# Nanobody design against a low molecular weight protein arginine phosphatase

The target was the low molecular weight protein arginine phosphatase from Candidatus Methanollivieraceae.

Target sequence: MPKSNHKKYKSILIVCSANTCRSPMAEAMLKKMIPDGIEIRSAGVSSIARNGGLMSLDARLALDDDEFYDEFFENFRTTSLRWHRDLIEQSDLILSMTREQKDKVLEFEEAKEKEVFTLKEFVRDDGSYKSSIFEDDISDPFGEDDSSYLRCREEIERCLKKVMEDVT

Starting nanobody, numbered sequentially along the chain: QVQLQESGGGLVQAGGSLRLSCAASGRTDNASFMAWFRQTPGKEREFVAAIRWSSGRTLYADSVKGRLTISRGNAKNTVSLQMNVLKPDDTAVYYCAAIFSMIDYNYAYWGQGTQVTVSS

All structures and changes in binding described here were predicted by computation, and none was checked by experiment.

## CDR3 and its neighbouring loops

The first variant carried D104->Y in CDR3, and its predicted binding was essentially unchanged. The aspartate had hydrogen-bonded to target S17 and rested against I48, whereas the tyrosine lay against both without the hydrogen bond. A larger contact surface may have offset the lost polar interaction. The starting design remained the running best.

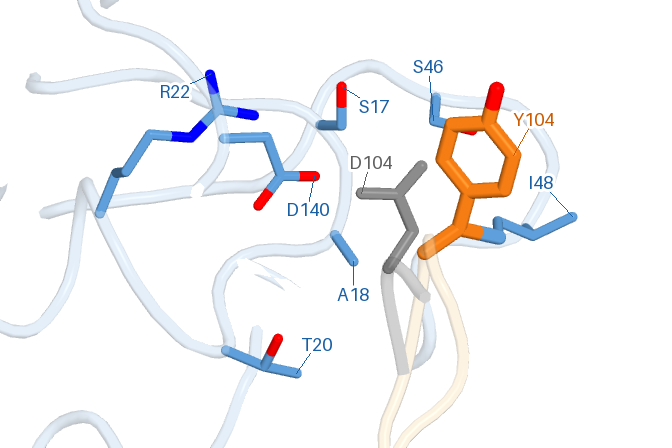
D104->Y near target S17, R22 and I48, with the old side chain in gray, the new one in orange and target residues in blue. Each close-up shows one of several predicted models, with close polar atoms joined by dashes; some don't hold up in repeat predictions, and the text doesn't count them.

Combining L59->M in CDR2 with I103->W and D104->V in CDR3 was predicted to weaken binding greatly. Binder L59 had packed against target R60 and F73, and binder I103 against target F142. The valine could not have made the aspartate's side-chain hydrogen bond to target S17. No reliable model of the complex emerged, so the new contacts were unknown, and all three replacements were dropped.

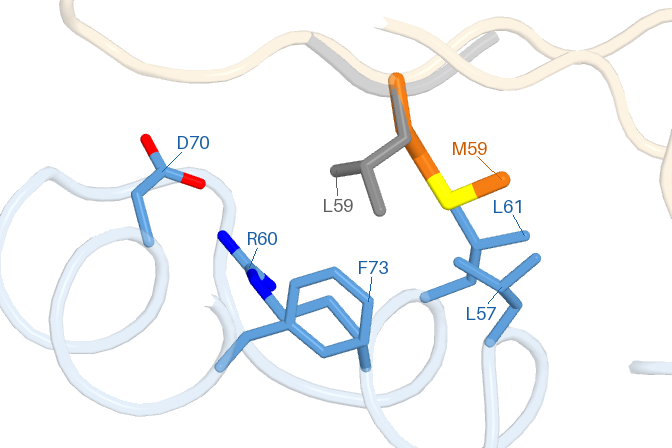
L59->M overlaid on the earlier pose, near target R60, L61 and F73.

With F33->M in CDR1 and D104->P and Y105->R in CDR3, the nanobody was predicted to bind much more weakly. Binder F33 had covered target L57, D58 and L61, while binder Y105 had only grazed target A18, T20 and I48. Losing the aromatic ring at 33 or stiffening the loop with proline could each have been costly, but the variant could not be placed on the target with confidence.

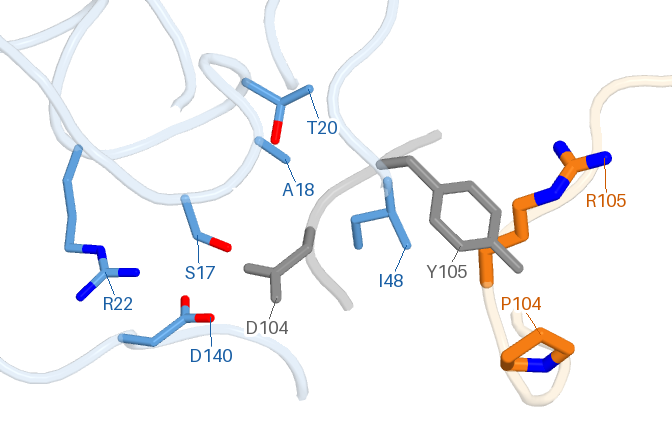
Y105->R and D104->P overlaid on the earlier pose, near target S17, A18, T20 and I48.

The next variant brought together R52->Y in CDR2 and M102->F and D104->W in CDR3, and was predicted to destabilize the complex severely. Binder R52 had formed salt bridges with target D58 and D146, which a neutral tyrosine could not reproduce. Binder M102 had only brushed target F142. The binding mode was uncertain, leaving each replacement's share unresolved, and the starting design stayed in place.

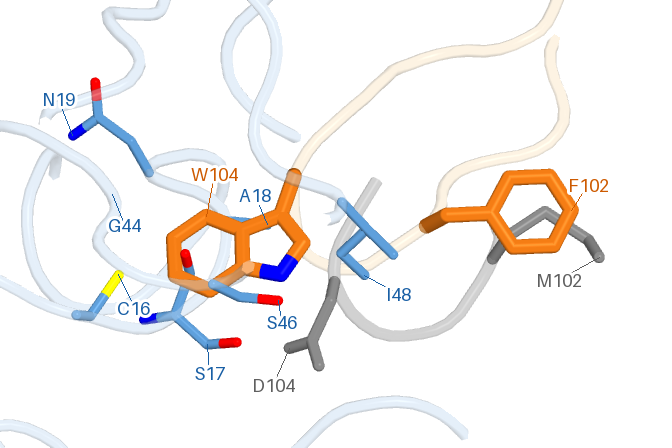
D104->W and M102->F overlaid on the earlier pose, near target C16, S17, A18 and I48.

Two CDR3 replacements, I103->G and Y105->N, were together predicted to strengthen binding. The glycine gave up the isoleucine's packing on target F142 and made only light contact with D140, P141, F142 and Y149. The asparagine just reached target I48.

The gains appeared elsewhere. Binder D104 formed a salt bridge with target R22 and a hydrogen bond from its own backbone to target D140, and framework F47 came to rest on target L57. Smaller neighbours and a more flexible backbone may have let D104 settle into place, although neither replacement was tried alone. This variant became the running best.

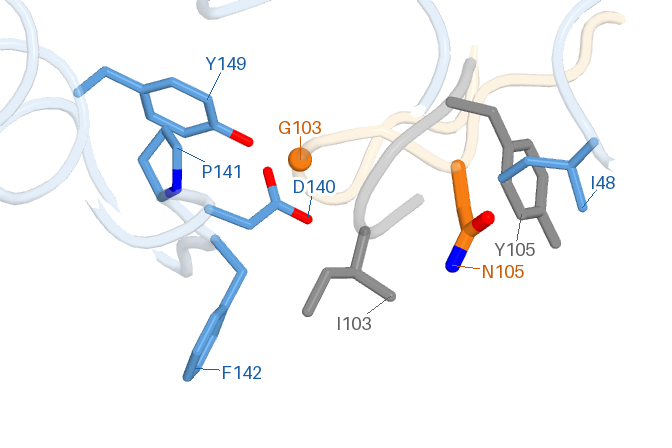
I103->G and Y105->N near target I48, D140, P141, F142 and Y149, with the earlier binder overlaid on the new pose.

## The surface around target D58

S101->Y and G103->F, both in CDR3, gave a variant predicted to bind far more weakly than the running best. The serine had hydrogen-bonded to target D58. The tyrosine instead packed on target S56 and F142 and bonded to the backbone of L57, while the phenylalanine made only glancing contact with target I48 and F142.

Binder N105 and N106 picked up hydrogen bonds to the backbone of target I48 and L54, respectively. However, binder D104 lost its backbone bond to target D140, and binder F47 left target L57. The added bulk seemed to have undone part of the previous rearrangement.

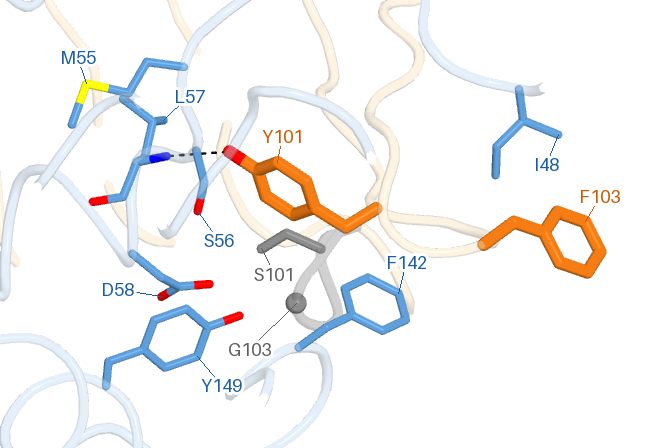
S101->Y and G103->F near target I48, S56, L57, D58 and F142.

S101->V alone was predicted to weaken binding sharply. The valine packed against target F142 but had no hydroxyl to offer D58. The contacts of binder D104 with target D140 and binder F47 with target L57 suffered as before, and the salt bridge between framework E44 and target R77 disappeared. A small hydrogen-bond donor at 101 therefore appeared to help position the wider interface, and the serine was kept.

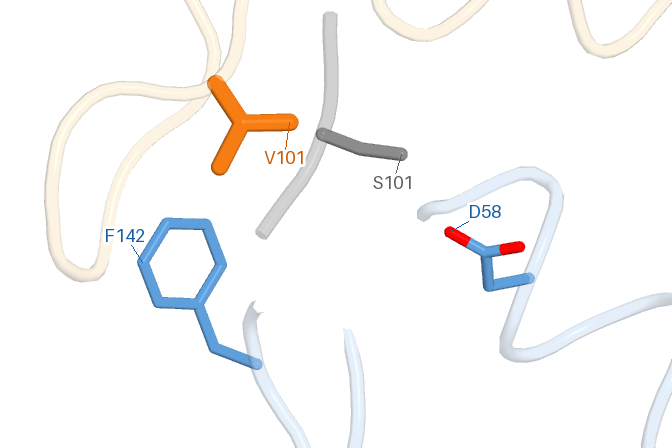
S101->V near target D58 and F142.

Tried by itself, R52->Y was predicted to destabilize the complex greatly. The arginine had bridged target D58 and D146, and the tyrosine variant yielded no dependable bound structure. This acidic patch probably needed a positive partner, and the same loss may have contributed in the earlier combination containing this replacement. R52 stayed.

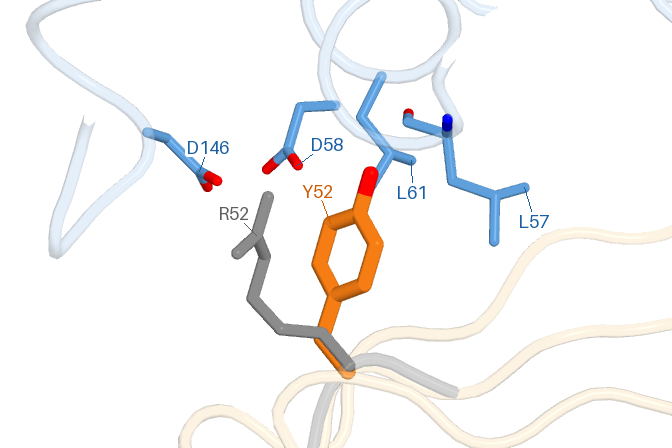
R52->Y overlaid on the earlier pose, near target L57, D58, L61 and D146.

## Position 104 and the contacts along target L57 to L61

The single replacement D104->W was predicted to make the nanobody bind much more weakly. In the running best, the aspartate had paired with target R22, hydrogen-bonded to S17, packed on A18 and D140, and bonded to D140 through its backbone. The tryptophan merely lay against target I48, and binder S101 lost its bond to target D58.

Tyrosine had been tolerated here in the starting design, before the salt bridge to target R22 existed. Once the aspartate was more fully engaged, there was apparently more to lose by exchanging it for a ring.

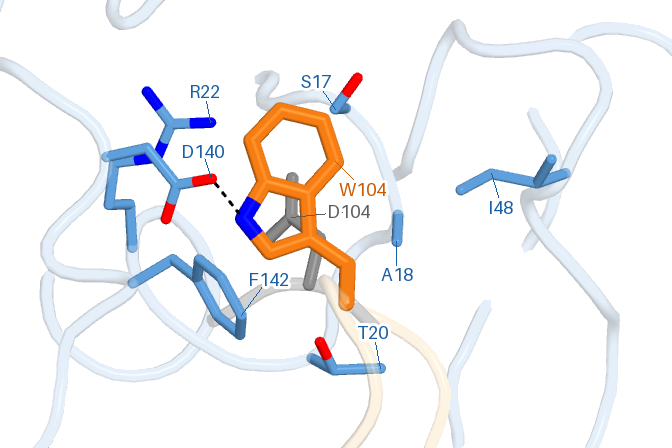
D104->W near target S17, A18, R22, I48 and D140.

A variant with L59->G, G103->S and D104->T was also predicted to bind far more weakly. Glycine removed the side chain that had packed on target R60, L61 and F73, threonine removed the charge facing target R22, and serine reduced the backbone freedom at 103. Any of these could have mattered, but the modelled placement was too uncertain to tell. None was retained.

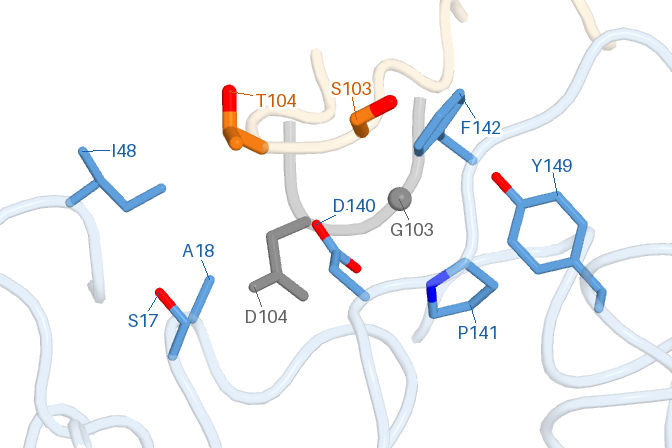
G103->S and D104->T overlaid on the earlier pose, near target S17, A18, D140 and F142.

F33->Y, which added a hydroxyl to the CDR1 ring, was predicted to weaken binding. The tyrosine preserved the packing on target L57, D58 and L61 and added hydrogen bonds to the side chain and backbone of D58, while binder D104 lost its contact with target A18. These contacts did not clearly explain the result, though burying a hydroxyl can cost more than its new bonds repay. The phenylalanine stayed.

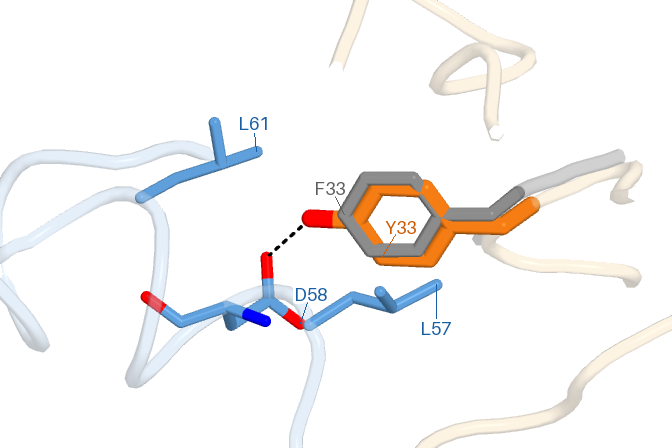
F33->Y near target L57, D58 and L61.

Together, L59->P in CDR2 and I99->V and S101->Y in CDR3 were predicted to destabilize the complex substantially. Binder I99 had been in only faint contact with target L57. The other two replacements removed the leucine lying on target R60, L61 and F73 and the serine bonded to target D58, and proline may also have distorted the backbone. Without a trustworthy complex the effects could not be separated, and the running best was unchanged.

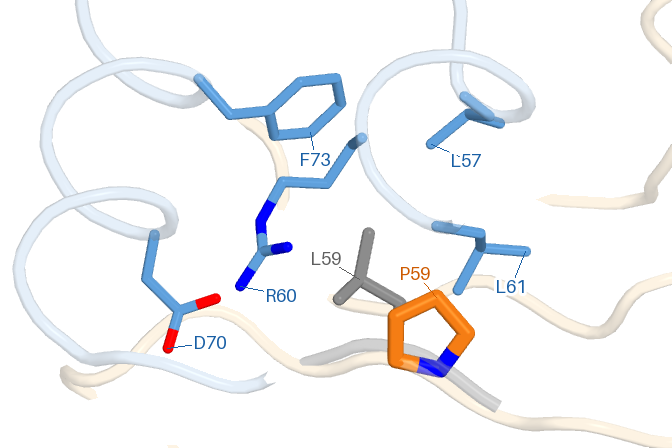
L59->P overlaid on the earlier pose, near target R60, L61 and F73.

## CDR1, CDR3 and the target's L54 to S56 loop

The variant carrying A108->Y in CDR3 was predicted to bind more tightly. The alanine had made no lasting contact with the target, whereas the tyrosine reached target L54. Covering this leucine with an aromatic ring probably buried more hydrophobic surface while leaving the existing contacts intact. Y108 joined G103 and N105 in the running best.

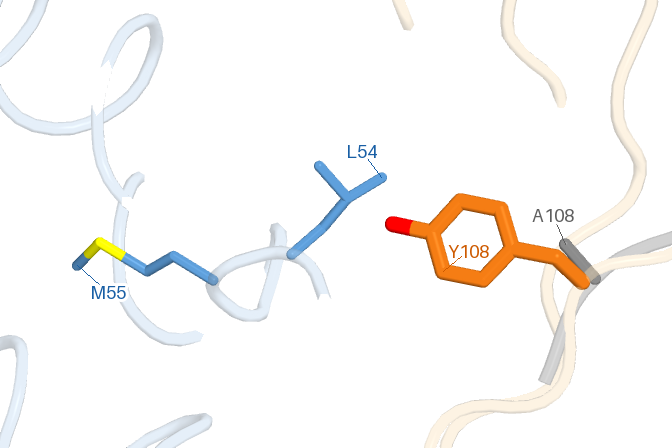
A108->Y near target L54 and M55.

S32->G in CDR1, combined with D104->G and Y108->W in CDR3, was predicted to weaken binding considerably. Neither residue at 32 held a steady contact, and the tryptophan packed on target L54 as the tyrosine had. The glycine at 104 only skimmed target F142, giving up the salt bridge with R22 and the backbone bonds to T20 and D140. Binder N106 gained contact with target F142, but binder F47 lost target L57. Position 104 was the likeliest cause, though it was not isolated, and the variant was set aside.

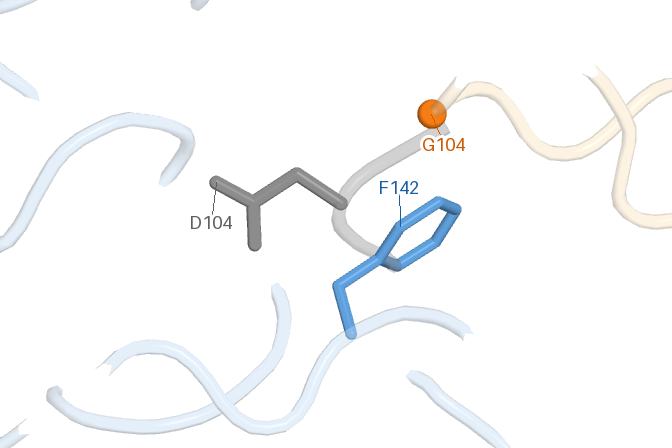
D104->G near target F142, with the earlier binder overlaid on the new pose.

For F33->N with S101->Y and N106->V, the prediction was much weaker binding. The variant lacked the ring that had covered target L57, D58 and L61, the serine bonded to D58, and the asparagine that had rested on target S56. Its position on the target was poorly defined, so little could be learned about valine at 106, and it was not carried forward.

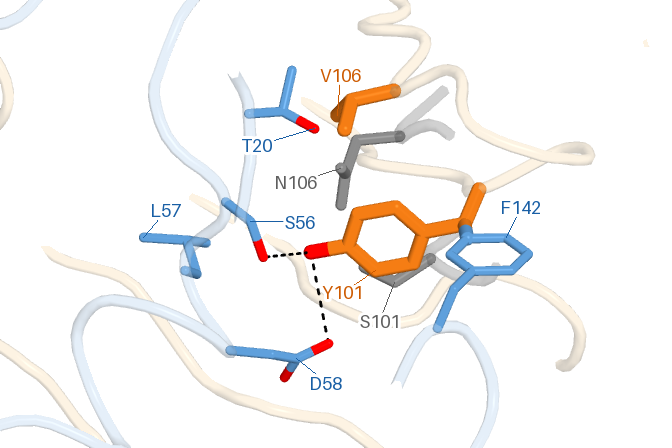
S101->Y and N106->V near target T20, S56, D58 and F142.

Pairing F33->W with Y108->R was predicted to destabilize the complex markedly. The nanobody shifted on the target. The tryptophan packed on target L61 and F73 and no longer covered L57 or D58, while the arginine formed a salt bridge with target D58 in place of the tyrosine's contact with L54.

Binder R57 and D62 lost their hydrogen bonds with target L61 and E74, respectively, and binder K65 lost its salt bridge with target D70. Either the larger ring or the new charge pair could have displaced the nanobody. The running best kept F33 and Y108.

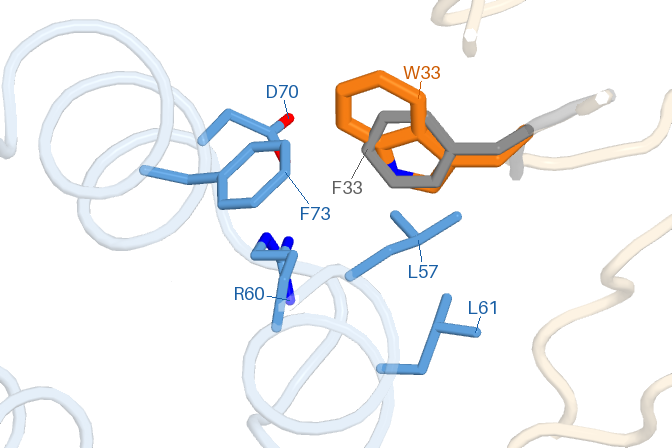
F33->W near target L57, R60, L61 and F73, with the earlier binder overlaid on the new pose.

M102->Y, D104->E and N106->I, all in CDR3, were jointly predicted to strengthen binding. The tyrosine packed on target F142, where the methionine had held no steady contact. The isoleucine kept the contact with target S56 and extended it to T20, and binder L59 packed against target L61.

The glutamate preserved the salt bridge with target R22 and the backbone bonds to T20 and D140, despite still lying near the like charge of D140. It also reached target C16 and C21 and hydrogen-bonded to the backbone of S17, A18 and R22. This stretch resembles a phosphate-binding loop, whose backbone amides suit an anion, and the longer side chain plausibly carried its carboxylate deeper. The benefit could not be assigned to a single replacement, and all three were kept.

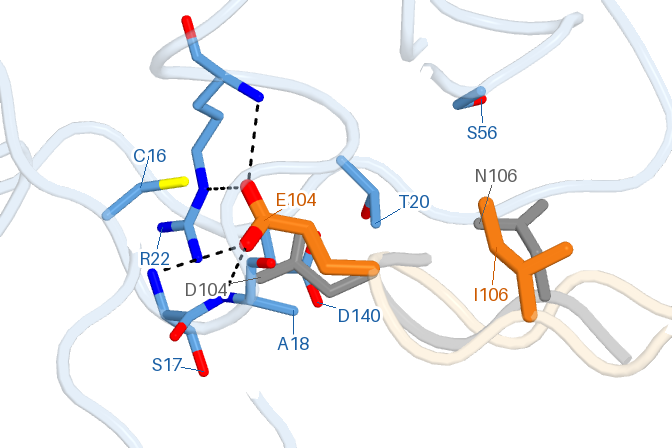
D104->E and N106->I near target C16, S17, A18, T20, R22, S56 and D140.

## What the target wants from a binder

The best design overall carried M102->Y, I103->G, D104->E, Y105->N, N106->I and A108->Y. It was predicted to bind much more tightly than the starting nanobody, with a confidently modelled interface.

Final sequence: QVQLQESGGGLVQAGGSLRLSCAASGRTDNASFMAWFRQTPGKEREFVAAIRWSSGRTLYADSVKGRLTISRGNAKNTVSLQMNVLKPDDTAVYYCAAIFSYGENIYYYWGQGTQVTVSS

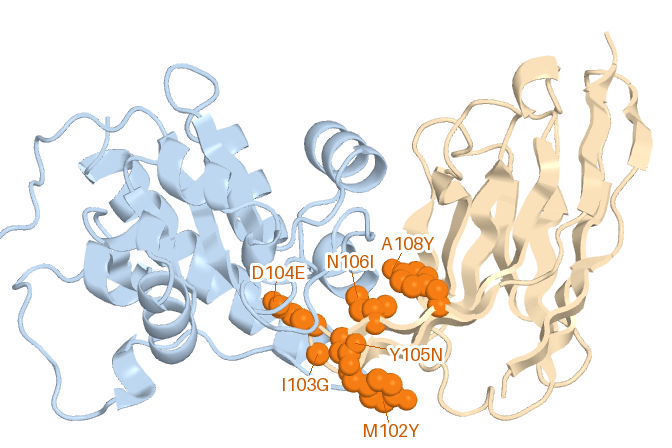
The whole final complex, with the target in pale blue, the binder in pale orange and the side chains that differ from the start as orange spheres.

The predictions favored an acidic residue at binder position 104, directed at target R22 and the loop starting at C16. In the best design this was glutamate, flanked by glycine at 103 and asparagine at 105. They also favored hydrophobic cover nearby: Y108 on target L54 and, as part of a combination, Y102 on target F142 and I106 on target T20 and S56.

Around target D58, the preferred binder residues were arginine at 52, also pairing with target D146, serine at 101 as a small hydrogen-bond donor, and phenylalanine at 33 over target L57 and L61. Binder L59 packed on target R60, L61 and F73, though it was only ever replaced in combinations. Binder F37, E44, F47, A50, R57, D62 and K65 supplied further contacts and were never varied.

The predictions argued against removing the charge at 52, or at 104 once it was paired with target R22. They also disfavored valine or tyrosine at 101, renewed bulk at 103 and every substitute tried for F33, although several of these were seen only in combinations. Extra hydrogen bonds or salt bridges did not improve predicted binding when established contacts were lost along the way.